# A nanobody against a group II intron maturase domain

The target is a group II intron maturase-specific domain-containing protein from Actinomycetota.

Target sequence: MHGSKWRGLETEQPTQPRQPPTLHTFRPRASRNRAGVNFTRFLPAISKEALKKISREVRSWRIHRRTGSTFVQLARAINPAVRGWMNYYGAFYRSELHGLLRRINAYLVRWIRRKCKRLTGLRKALACLRGVASRYPRMFAHWQWTSLAW

Starting nanobody, numbered sequentially along the chain: QVQLVESGGGSVQAGGSLRLSCVASGDFDSVLAMGWFRQAPGKEREGVAALLIGEGITYYADSVKGRFTVSLDNAKNTVYLQMNSLKPEDTALYYCAALVRGGGRYSNPRTYDYWGQGTQVTVSA

The two are predicted to dock like this:
């Protein structure tokens, strides 16, 4: 067994999700164009199973336990998977992924609180994360959709 | 579509307090964040405060930290701005704004998708 730093991410350089997103069905979905006209068109549906699998994968990363990693190392480890999800679902299902992607920010807060003793308070940890996101708004792929920057 | 209506503006002496309200109607479930902005005559609109719906994370401009508090009443879909220790330089037209699409900086007016009409706050010396 390879003793990698990142269990559940397969290698030090994951480039895509470990499981492909599941699209068990395509279903009609109401859409609105720029003229405000409602119409139904066939769009891929992100299945409940696929959302659950993405959620489990994020939990499996155990970001909060990776106190030996830097911000950049965490970002490099997860960005390929996150970017893959955003690219695959982003044209159709941005809102359905938004809550899951915001949970990555919650894991980053927990990681800060465990990594830095002077930042164990929630307010201080949030201030740290907001500061990093303001200085480096593209460090994590999901910050394109789930901004923390003032 | 989200409609926003501000209220609670008025005139107050320096050191006084006011509470602004922003009632949201329409598709409030789609709202990711609420922001408060202000614009004094001859100046650009500036960010005052923001609240992330769900997480409850708040942001404040440095000029108002410790004096202003943003809060949410989910039952009424209403966001409040409690303004204490008001100064003449806080005189401005105050707007609330709603973010639906995500992304951007919360202090930037271009980040927000829907806007209220504004409510005037005047602080006399």
């Amino acid at each position: 067994m390879h003793g990698s730093k990142w269990r559940g991410l397969e290698t030090e350089q994951p480039t895509q999700p470990r499981q492909p997103p599941t699209l068990h069905t395509f279903r009609p979905r109401a859409s609105r164009n720029r003229a405000g006209v409602n119409f139904t068109r066939f769009l891929p549906a992100i299945s409940k199973e696929a959302l659950k699998k993405i959620s489990r994968e994020v939990r499996s990363w155990r970001i909060h336990r990776r106190t030996g990693s830097t911000f950049v190392q965490l970002a490099r480890a997860i960005n390929p998977a996150v970017r893959g999800w955003m690219n695959y679902y982003g044209a159709f299902y941005r809102s359905e992924l938004h809550g899951l992607l915001r949970r990555i920010n919650a894991y980053l807060v927990r990681w800060i609180r465990r990594k830095c003793k002077r930042l164990t308070g929630l307010r201080k940890a949030l201030a740290c994360l907001r500061g990093v996101a303001s200085r480096y708004p593209r460090m994590f792929a999901h910050w394109q959709w789930t901004s923390l920057a003032w | 579509q989200v409609q926003l209506v501000e209220s609670g503006g008025g005139s107050v002496q320096a050191g006084g307090s006011l509470r602004l309200s922003c009632v949201a109607s329409g598709d409030f479930d789609s709202v990711l964040a609420m922001g408060w902005f202000r614009q004094a005559p001859g100046k650009e609109r500036e960010g005052v405060a923001a609240l992330l719906i769900g997480e409850g994370i708040t942001y404040y401009a440095d000029s108002v930290k410790g004096r202003f508090t943003v809060s949410l009443d989910n039952a009424k879909n209403t966001v409040y701005l409690q303004m204490n220790s008001l100064k003449p330089e806080d005189t401005a037209l105050y707007y609330c704004a709603a973010l639906v699409r995500g992304g951007g900086r919360y202090s930037n007016p271009r980040t927000y998708d829907y806007w209220g009409q504004g409510t005037q706050v005047t602080v006399s010396a």

All structures and shifts in binding here come from computation, not experiment.

## CDR3 and the target's C-terminus

Problem 1. The binder's Arg101 grazes target Arg94, and its Ser107 lies against target Trp150, hydrogen-bonding to that residue's backbone. What happens with leucine in place of Arg101 and tyrosine in place of Ser107?

Solution. The variant is predicted to bind much more weakly, so the starting design remains the baseline. No reliable pose emerges. Tyrosine may be too bulky here, but either change could be responsible.

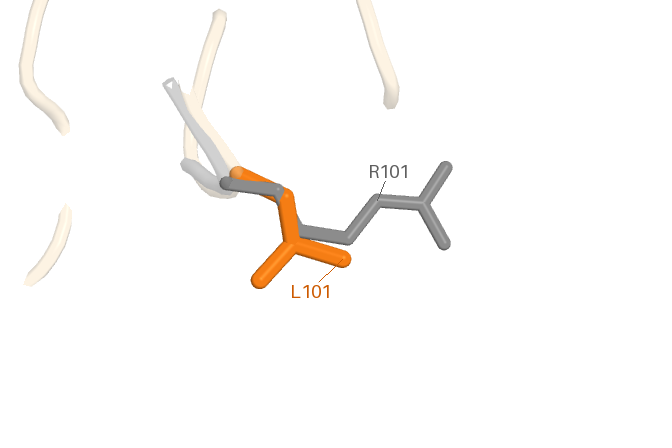
Leucine in place of Arg101, overlaid on the earlier pose with no target residue near enough to draw; close-ups show old side chains gray, new ones orange and target residues blue. These views use one predicted model apiece and draw its polar contacts as dashes; some don't hold up in repeat predictions, and the text doesn't count them.

Problem 2. The binder's Leu99 makes no consistent target contact, while Ser107 meets target Trp150. What about alanine in place of Leu99 and glutamine in place of Ser107?

Solution. The pair is predicted to be strongly beneficial and becomes the baseline. Gln107 keeps serine's contacts, and Ala99 makes no lasting ones. The binder's Gly102 gains backbone hydrogen bonds with target Thr146 and Ser147, suggesting that CDR3 settles differently.

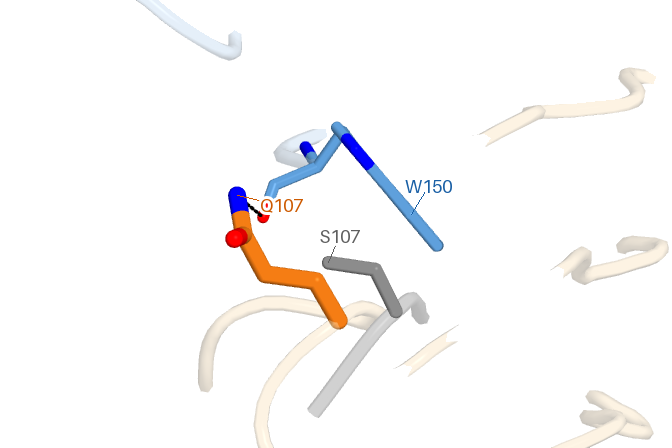
Glutamine in place of Ser107, with target Trp150.

## CDR2 and the neighbouring CDR3 contacts

Problem 3. The binder's Ile53 and Gly54 only brush target Arg102. How does glutamate in place of each fare?

Solution. Binding is predicted to weaken, and both changes are dropped. Glu54 rests against target Arg102 and Glu53 skims it, but neither forms a salt bridge. Clustering acids beside the binder's Glu55 may cost more than the nearby positive charge repays.

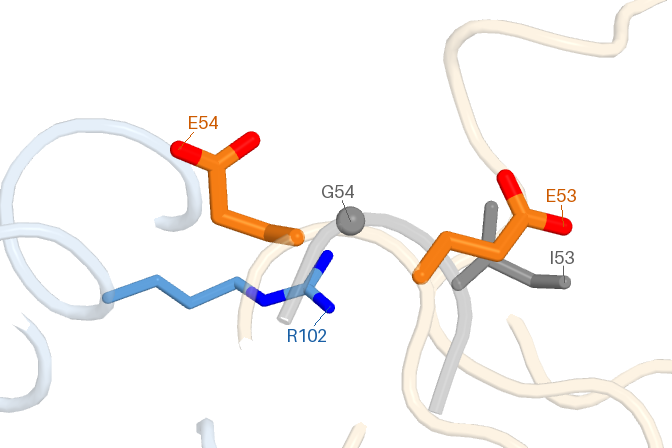
Glutamate in place of Ile53 and Gly54, with target Arg102.

Problem 4. The binder's Arg105 hydrogen-bonds to the backbone of target Ser134 and touches Trp150. Its Tyr106 lies along target Ser147, Leu148 and Trp150, hydrogen-bonding to the backbones of Ser147 and Ala149. What follows from serine in place of Arg105 and leucine in place of Tyr106?

Solution. The predicted effect is strongly deleterious, so the baseline stands. The model finds no dependable pose. Serine lacks arginine's reach and leucine has no polar tip, and either loss could matter.

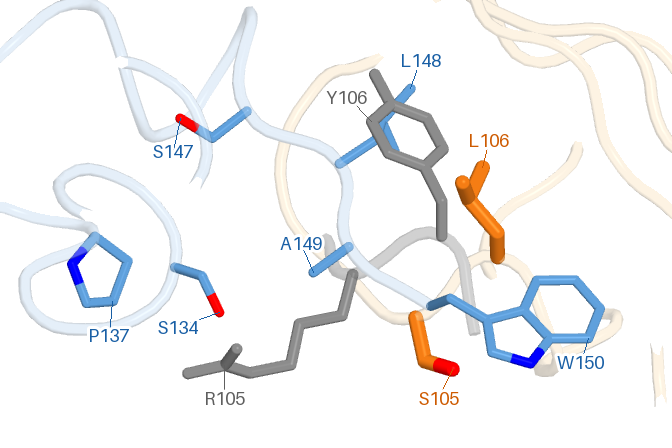
Serine in place of Arg105 and leucine in place of Tyr106, with target Ser134 and Ser147 to Trp150.

Problem 5. The binder's Tyr59 contacts target Arg130, Leu148 and Trp150 and hydrogen-bonds to the Leu148 backbone. Its Gln107 meets target Trp150. What do phenylalanine in place of Tyr59 and serine in place of Gln107 do?

Solution. This design is predicted to bind more tightly and is carried forward. Phe59 keeps the packing without the hydrogen bond, so the ring appears to matter more than the hydroxyl. Ser107 makes the same contacts as glutamine. The binder's Glu55 loses its salt bridge to target Arg102, and the contacts alone do not explain the gain.

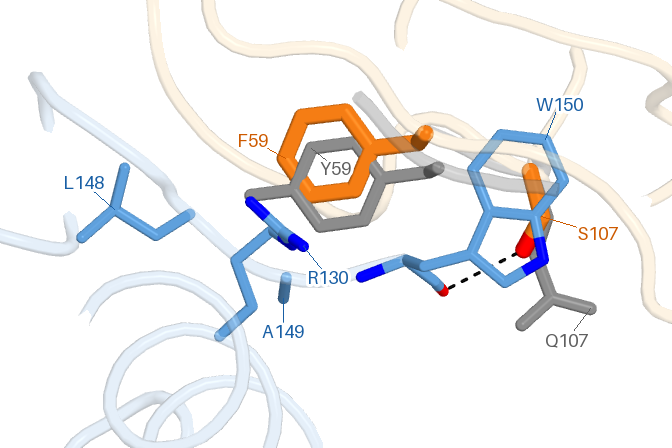
Phenylalanine in place of Tyr59 and serine in place of Gln107, with target Arg130, Leu148 and Trp150.

## The CDR3 backbone

Problem 6. The binder's Val100 has no stable target contact, while Tyr106 and Ser107 hydrogen-bond along target Ser147, Ala149 and Trp150. What results from glutamine in place of Val100, glutamate in place of Tyr106 and proline in place of Ser107?

Solution. Much weaker binding is predicted, and the baseline holds. With no trustworthy pose, the cause is uncertain. Proline could distort the loop, or glutamate could sit poorly beside backbone carbonyls.

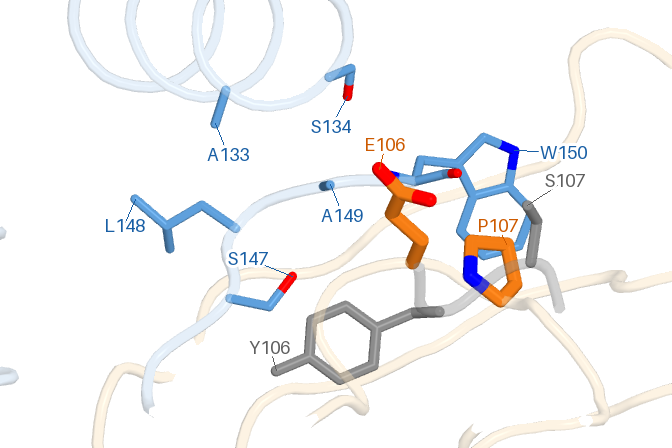
Glutamate in place of Tyr106 and proline in place of Ser107, overlaid on the earlier pose, with target Ser147 to Trp150.

Problem 7. The binder's Phe59 touches target Arg130, Leu148 and Trp150. Its Gly102 pairs backbones with target Thr146 and Ser147, and its Tyr106 with Ala149. What about tyrosine in place of Phe59, asparagine in place of Gly102 and glutamate in place of Tyr106?

Solution. The set is predicted to be strongly deleterious and is discarded. The pose is unresolved. Earlier designs dock with Tyr59, so suspicion falls on the CDR3 changes.

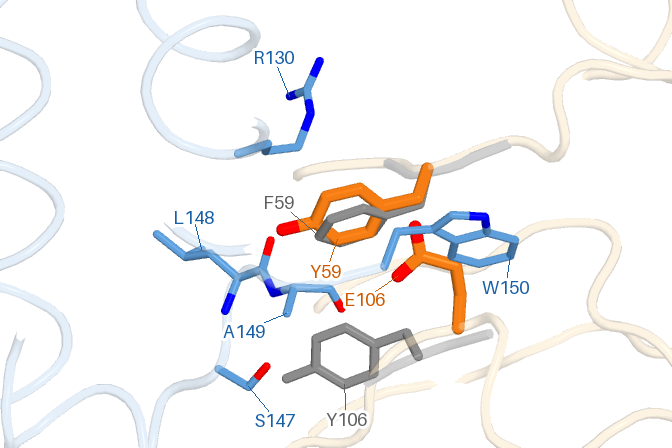
Tyrosine in place of Phe59 and glutamate in place of Tyr106, overlaid on the earlier pose, with target Arg130 and Ser147 to Trp150.

Problem 8. The binder's Gly102 and Gly104 both hydrogen-bond to target Ser147, and its Gly103 skims that residue and Trp143 to Trp145. What happens with glutamine in place of Gly102, serine in place of Gly103 and leucine in place of Gly104?

Solution. The variant is predicted to bind far more weakly and is set aside. No convincing pose appears. Glycine permits backbone angles that other residues resist, and this stretch may depend on them.

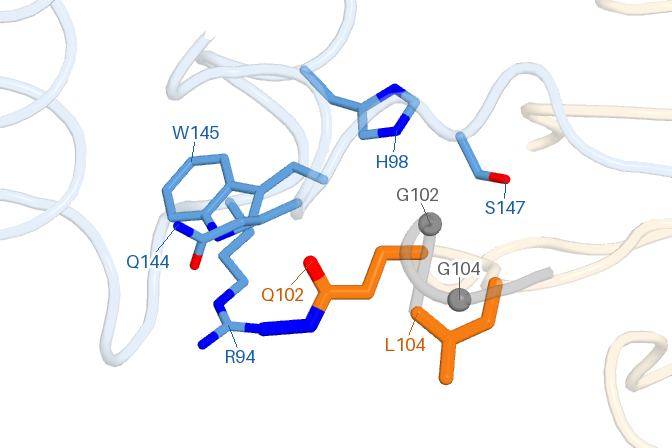
Glutamine in place of Gly102 and leucine in place of Gly104, with target Gln144, Trp145 and Ser147.

Problem 9. The binder's Arg101 now brushes target Trp145, while its Arg105 reaches target Ser134 and Trp150. How do methionine in place of Arg101 and lysine in place of Arg105 fare?

Solution. Predicted binding is much weaker, leaving the baseline unchanged. Met101 grazes target Arg94. Lys105 still touches target Trp150 but misses the Ser134 hydrogen bond, and the binder's Gly102 loses its backbone pairing. Positive charge alone may not substitute for arginine's branched hydrogen-bonding tip.

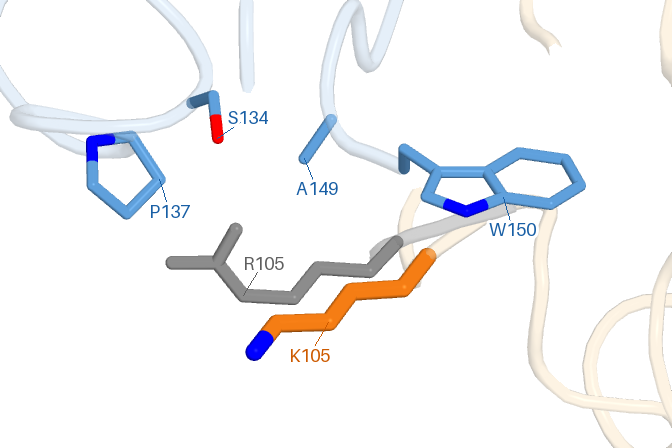
Lysine in place of Arg105, with target Ser134 and Trp150.

## Around target His98 and Arg102

Problem 10. In CDR1, the binder's Ser30 makes no persistent contact and Leu32 leans on target His98. What follows from alanine in place of Ser30 and aspartate in place of Leu32?

Solution. The pair is predicted to be strongly deleterious and is not kept. Ala30 stays uninvolved, yet Asp32 hydrogen-bonds to target His98 and forms a salt bridge with Arg102. Stripping water from the acid may be costly, and the binder's Arg105 also loses its bond to target Ser134.

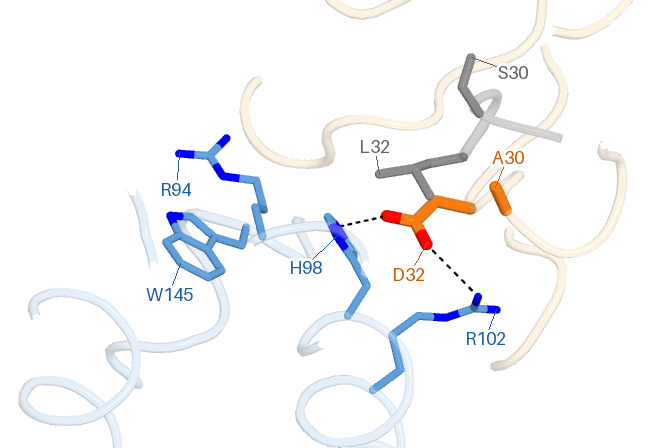
Alanine in place of Ser30 and aspartate in place of Leu32, with target His98 and Arg102.

Problem 11. The binder's Ile53 now hydrogen-bonds through its backbone to target Arg102, which Gly54 grazes. Its Tyr106 contacts target Ser147, Ala149 and Trp150. What about threonine in place of Ile53, lysine in place of Gly54 and lysine in place of Tyr106?

Solution. Tighter binding is predicted, and this becomes the baseline. Thr53 has no regular contact, while Lys54 lies against target Arg102 despite their like charges. Lys106 gives up target Ser147 but keeps the Ala149 backbone bond and the Trp150 contact, perhaps using its long carbon chain as tyrosine uses its ring. No single change can be credited.

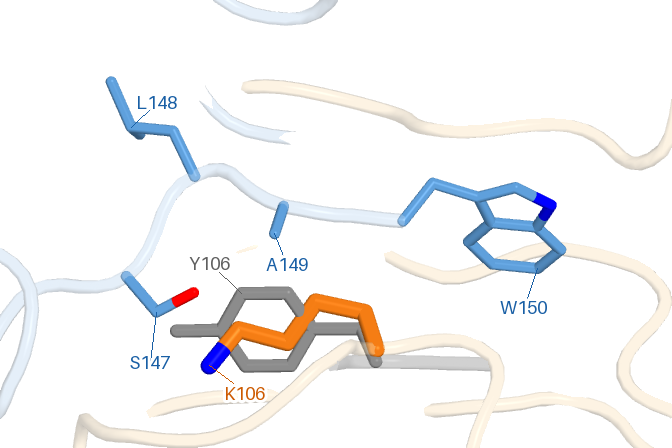
Lysine in place of Tyr106, with target Ser147 to Trp150.

Problem 12. The binder's Glu55 rests on target Arg102, and its Gly104 backbone bonds to target Ser147. What do tryptophan in place of Glu55 and leucine in place of Gly104 do?

Solution. This variant is predicted to bind much more weakly, so the baseline stays. Trp55 contacts target Asn105, Ala106, Leu126 and Leu148, while Leu104 adds target Pro137 and Gln144. However, the binder's Gly102 loses its bond to target Ser147, so the added bulk may displace the loop.

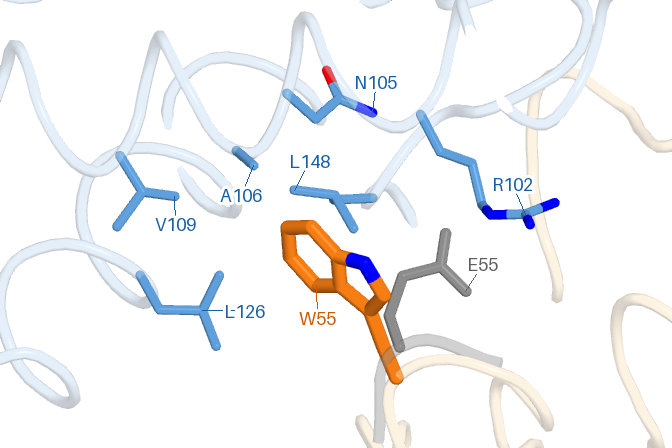
Tryptophan in place of Glu55, with target Arg102, Asn105, Ala106, Leu126 and Leu148.

## CDR3 along target Ser147 to Trp150

Problem 13. The binder's Ala99 has no sustained contact, its Gly102 pairs with target Ser147, and its Lys106 meets target Ala149 and Trp150. What happens with leucine in place of Ala99, proline in place of Gly102 and leucine in place of Lys106?

Solution. The changes are predicted to be strongly deleterious and are dropped. No credible pose is found. Proline lacks a backbone NH and could disrupt the pairing, though the leucines may contribute too.

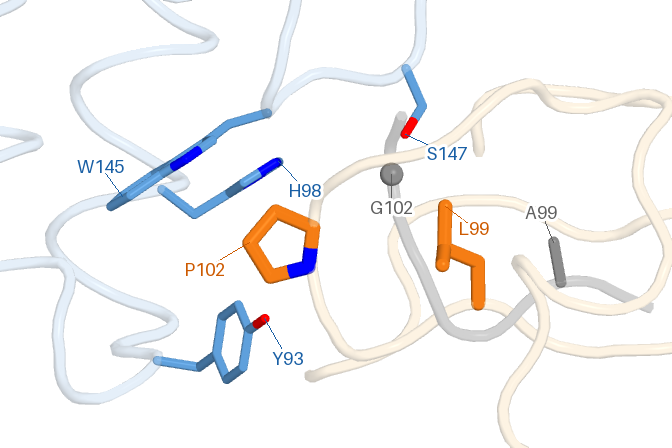
Leucine in place of Ala99 and proline in place of Gly102, with target His98, Trp145 and Ser147.

Problem 14. The binder's Gly103 skims target Trp143 to Trp145 and Ser147, its Gly104 bonds to target Ser147, and its Arg105 reaches target Ser134 and Trp150. What about asparagine in place of Gly103, glutamate in place of Gly104 and asparagine in place of Arg105?

Solution. Binding is predicted to be far weaker, and the baseline remains. Asn103 and Glu104 make only glancing contact, and Asn105 bonds to target Trp150 instead of Ser134. Binder positions 102 and 104 both lose their bonds to target Ser147, suggesting that the loop slips.

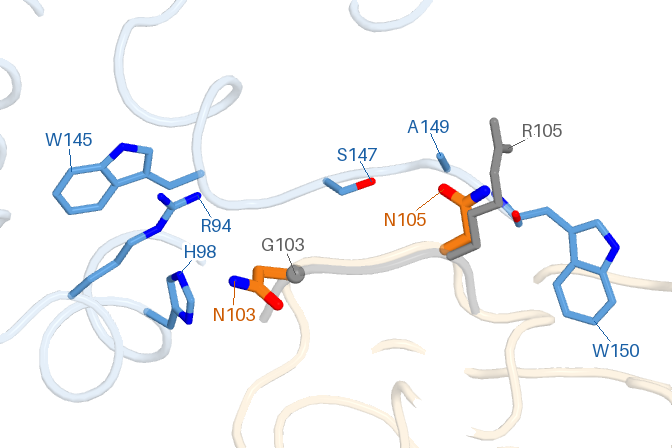
Asparagine in place of Gly103 and Arg105, with the old binder overlaid on the new pose and target Trp145, Ser147 and Trp150.

Problem 15. The binder's Gly104 hydrogen-bonds to target Ser147, and its Ser107 to target Trp150. How do serine in place of Gly104 and proline in place of Ser107 fare?

Solution. The prediction is much weaker binding, and neither change is kept. The pose is again uncertain. Both changes restrict backbone freedom, which may keep CDR3 from following the target's tail.

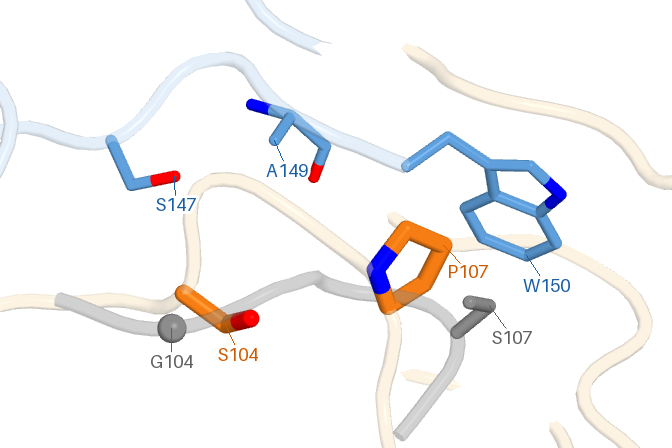
Serine in place of Gly104 and proline in place of Ser107, overlaid on the earlier pose, with target Ser147, Ala149 and Trp150.

## What the target asks of a binder

The best design comes from trial 11 and carries Thr53, Lys54, Phe59, Ala99 and Lys106. It is predicted to bind much more tightly than the start, with a confidently modelled interface.

Final sequence: QVQLVESGGGSVQAGGSLRLSCVASGDFDSVLAMGWFRQAPGKEREGVAALLTKEGITFYADSVKGRFTVSLDNAKNTVYLQMNSLKPEDTALYYCAAAVRGGGRKSNPRTYDYWGQGTQVTVSA

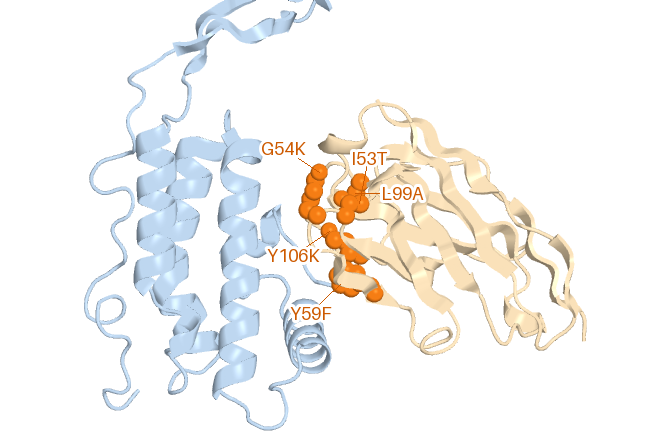
The final complex, with the target pale blue, the binder pale orange and side chains that differ from the start as orange spheres.

The predictions favor a CDR3 that hydrogen-bonds along the backbone of target Ser147 to Trp150. In the binder, that means glycines at 102 to 104, arginine at 105 reaching target Ser134, and lysine or tyrosine at 106 with serine or glutamine at 107 against target Trp150. Alanine at 99 accompanies every predicted improvement.

In CDR2, they favor an aromatic ring at 59 against target Arg130, Leu148 and Trp150, with hydrophobic Ile57, never varied here, on target Leu126 and Arg130. The binder's Lys54 and Glu55 flank target Arg102.

They disfavor designs that replace the CDR3 glycines or either arginine at 101 and 105, put leucine or glutamate at 106 or proline or tyrosine at 107, or add acids near target Arg102. Because changes always come in groups, these preferences are inferences, and extra contacts alone do not mean tighter predicted binding.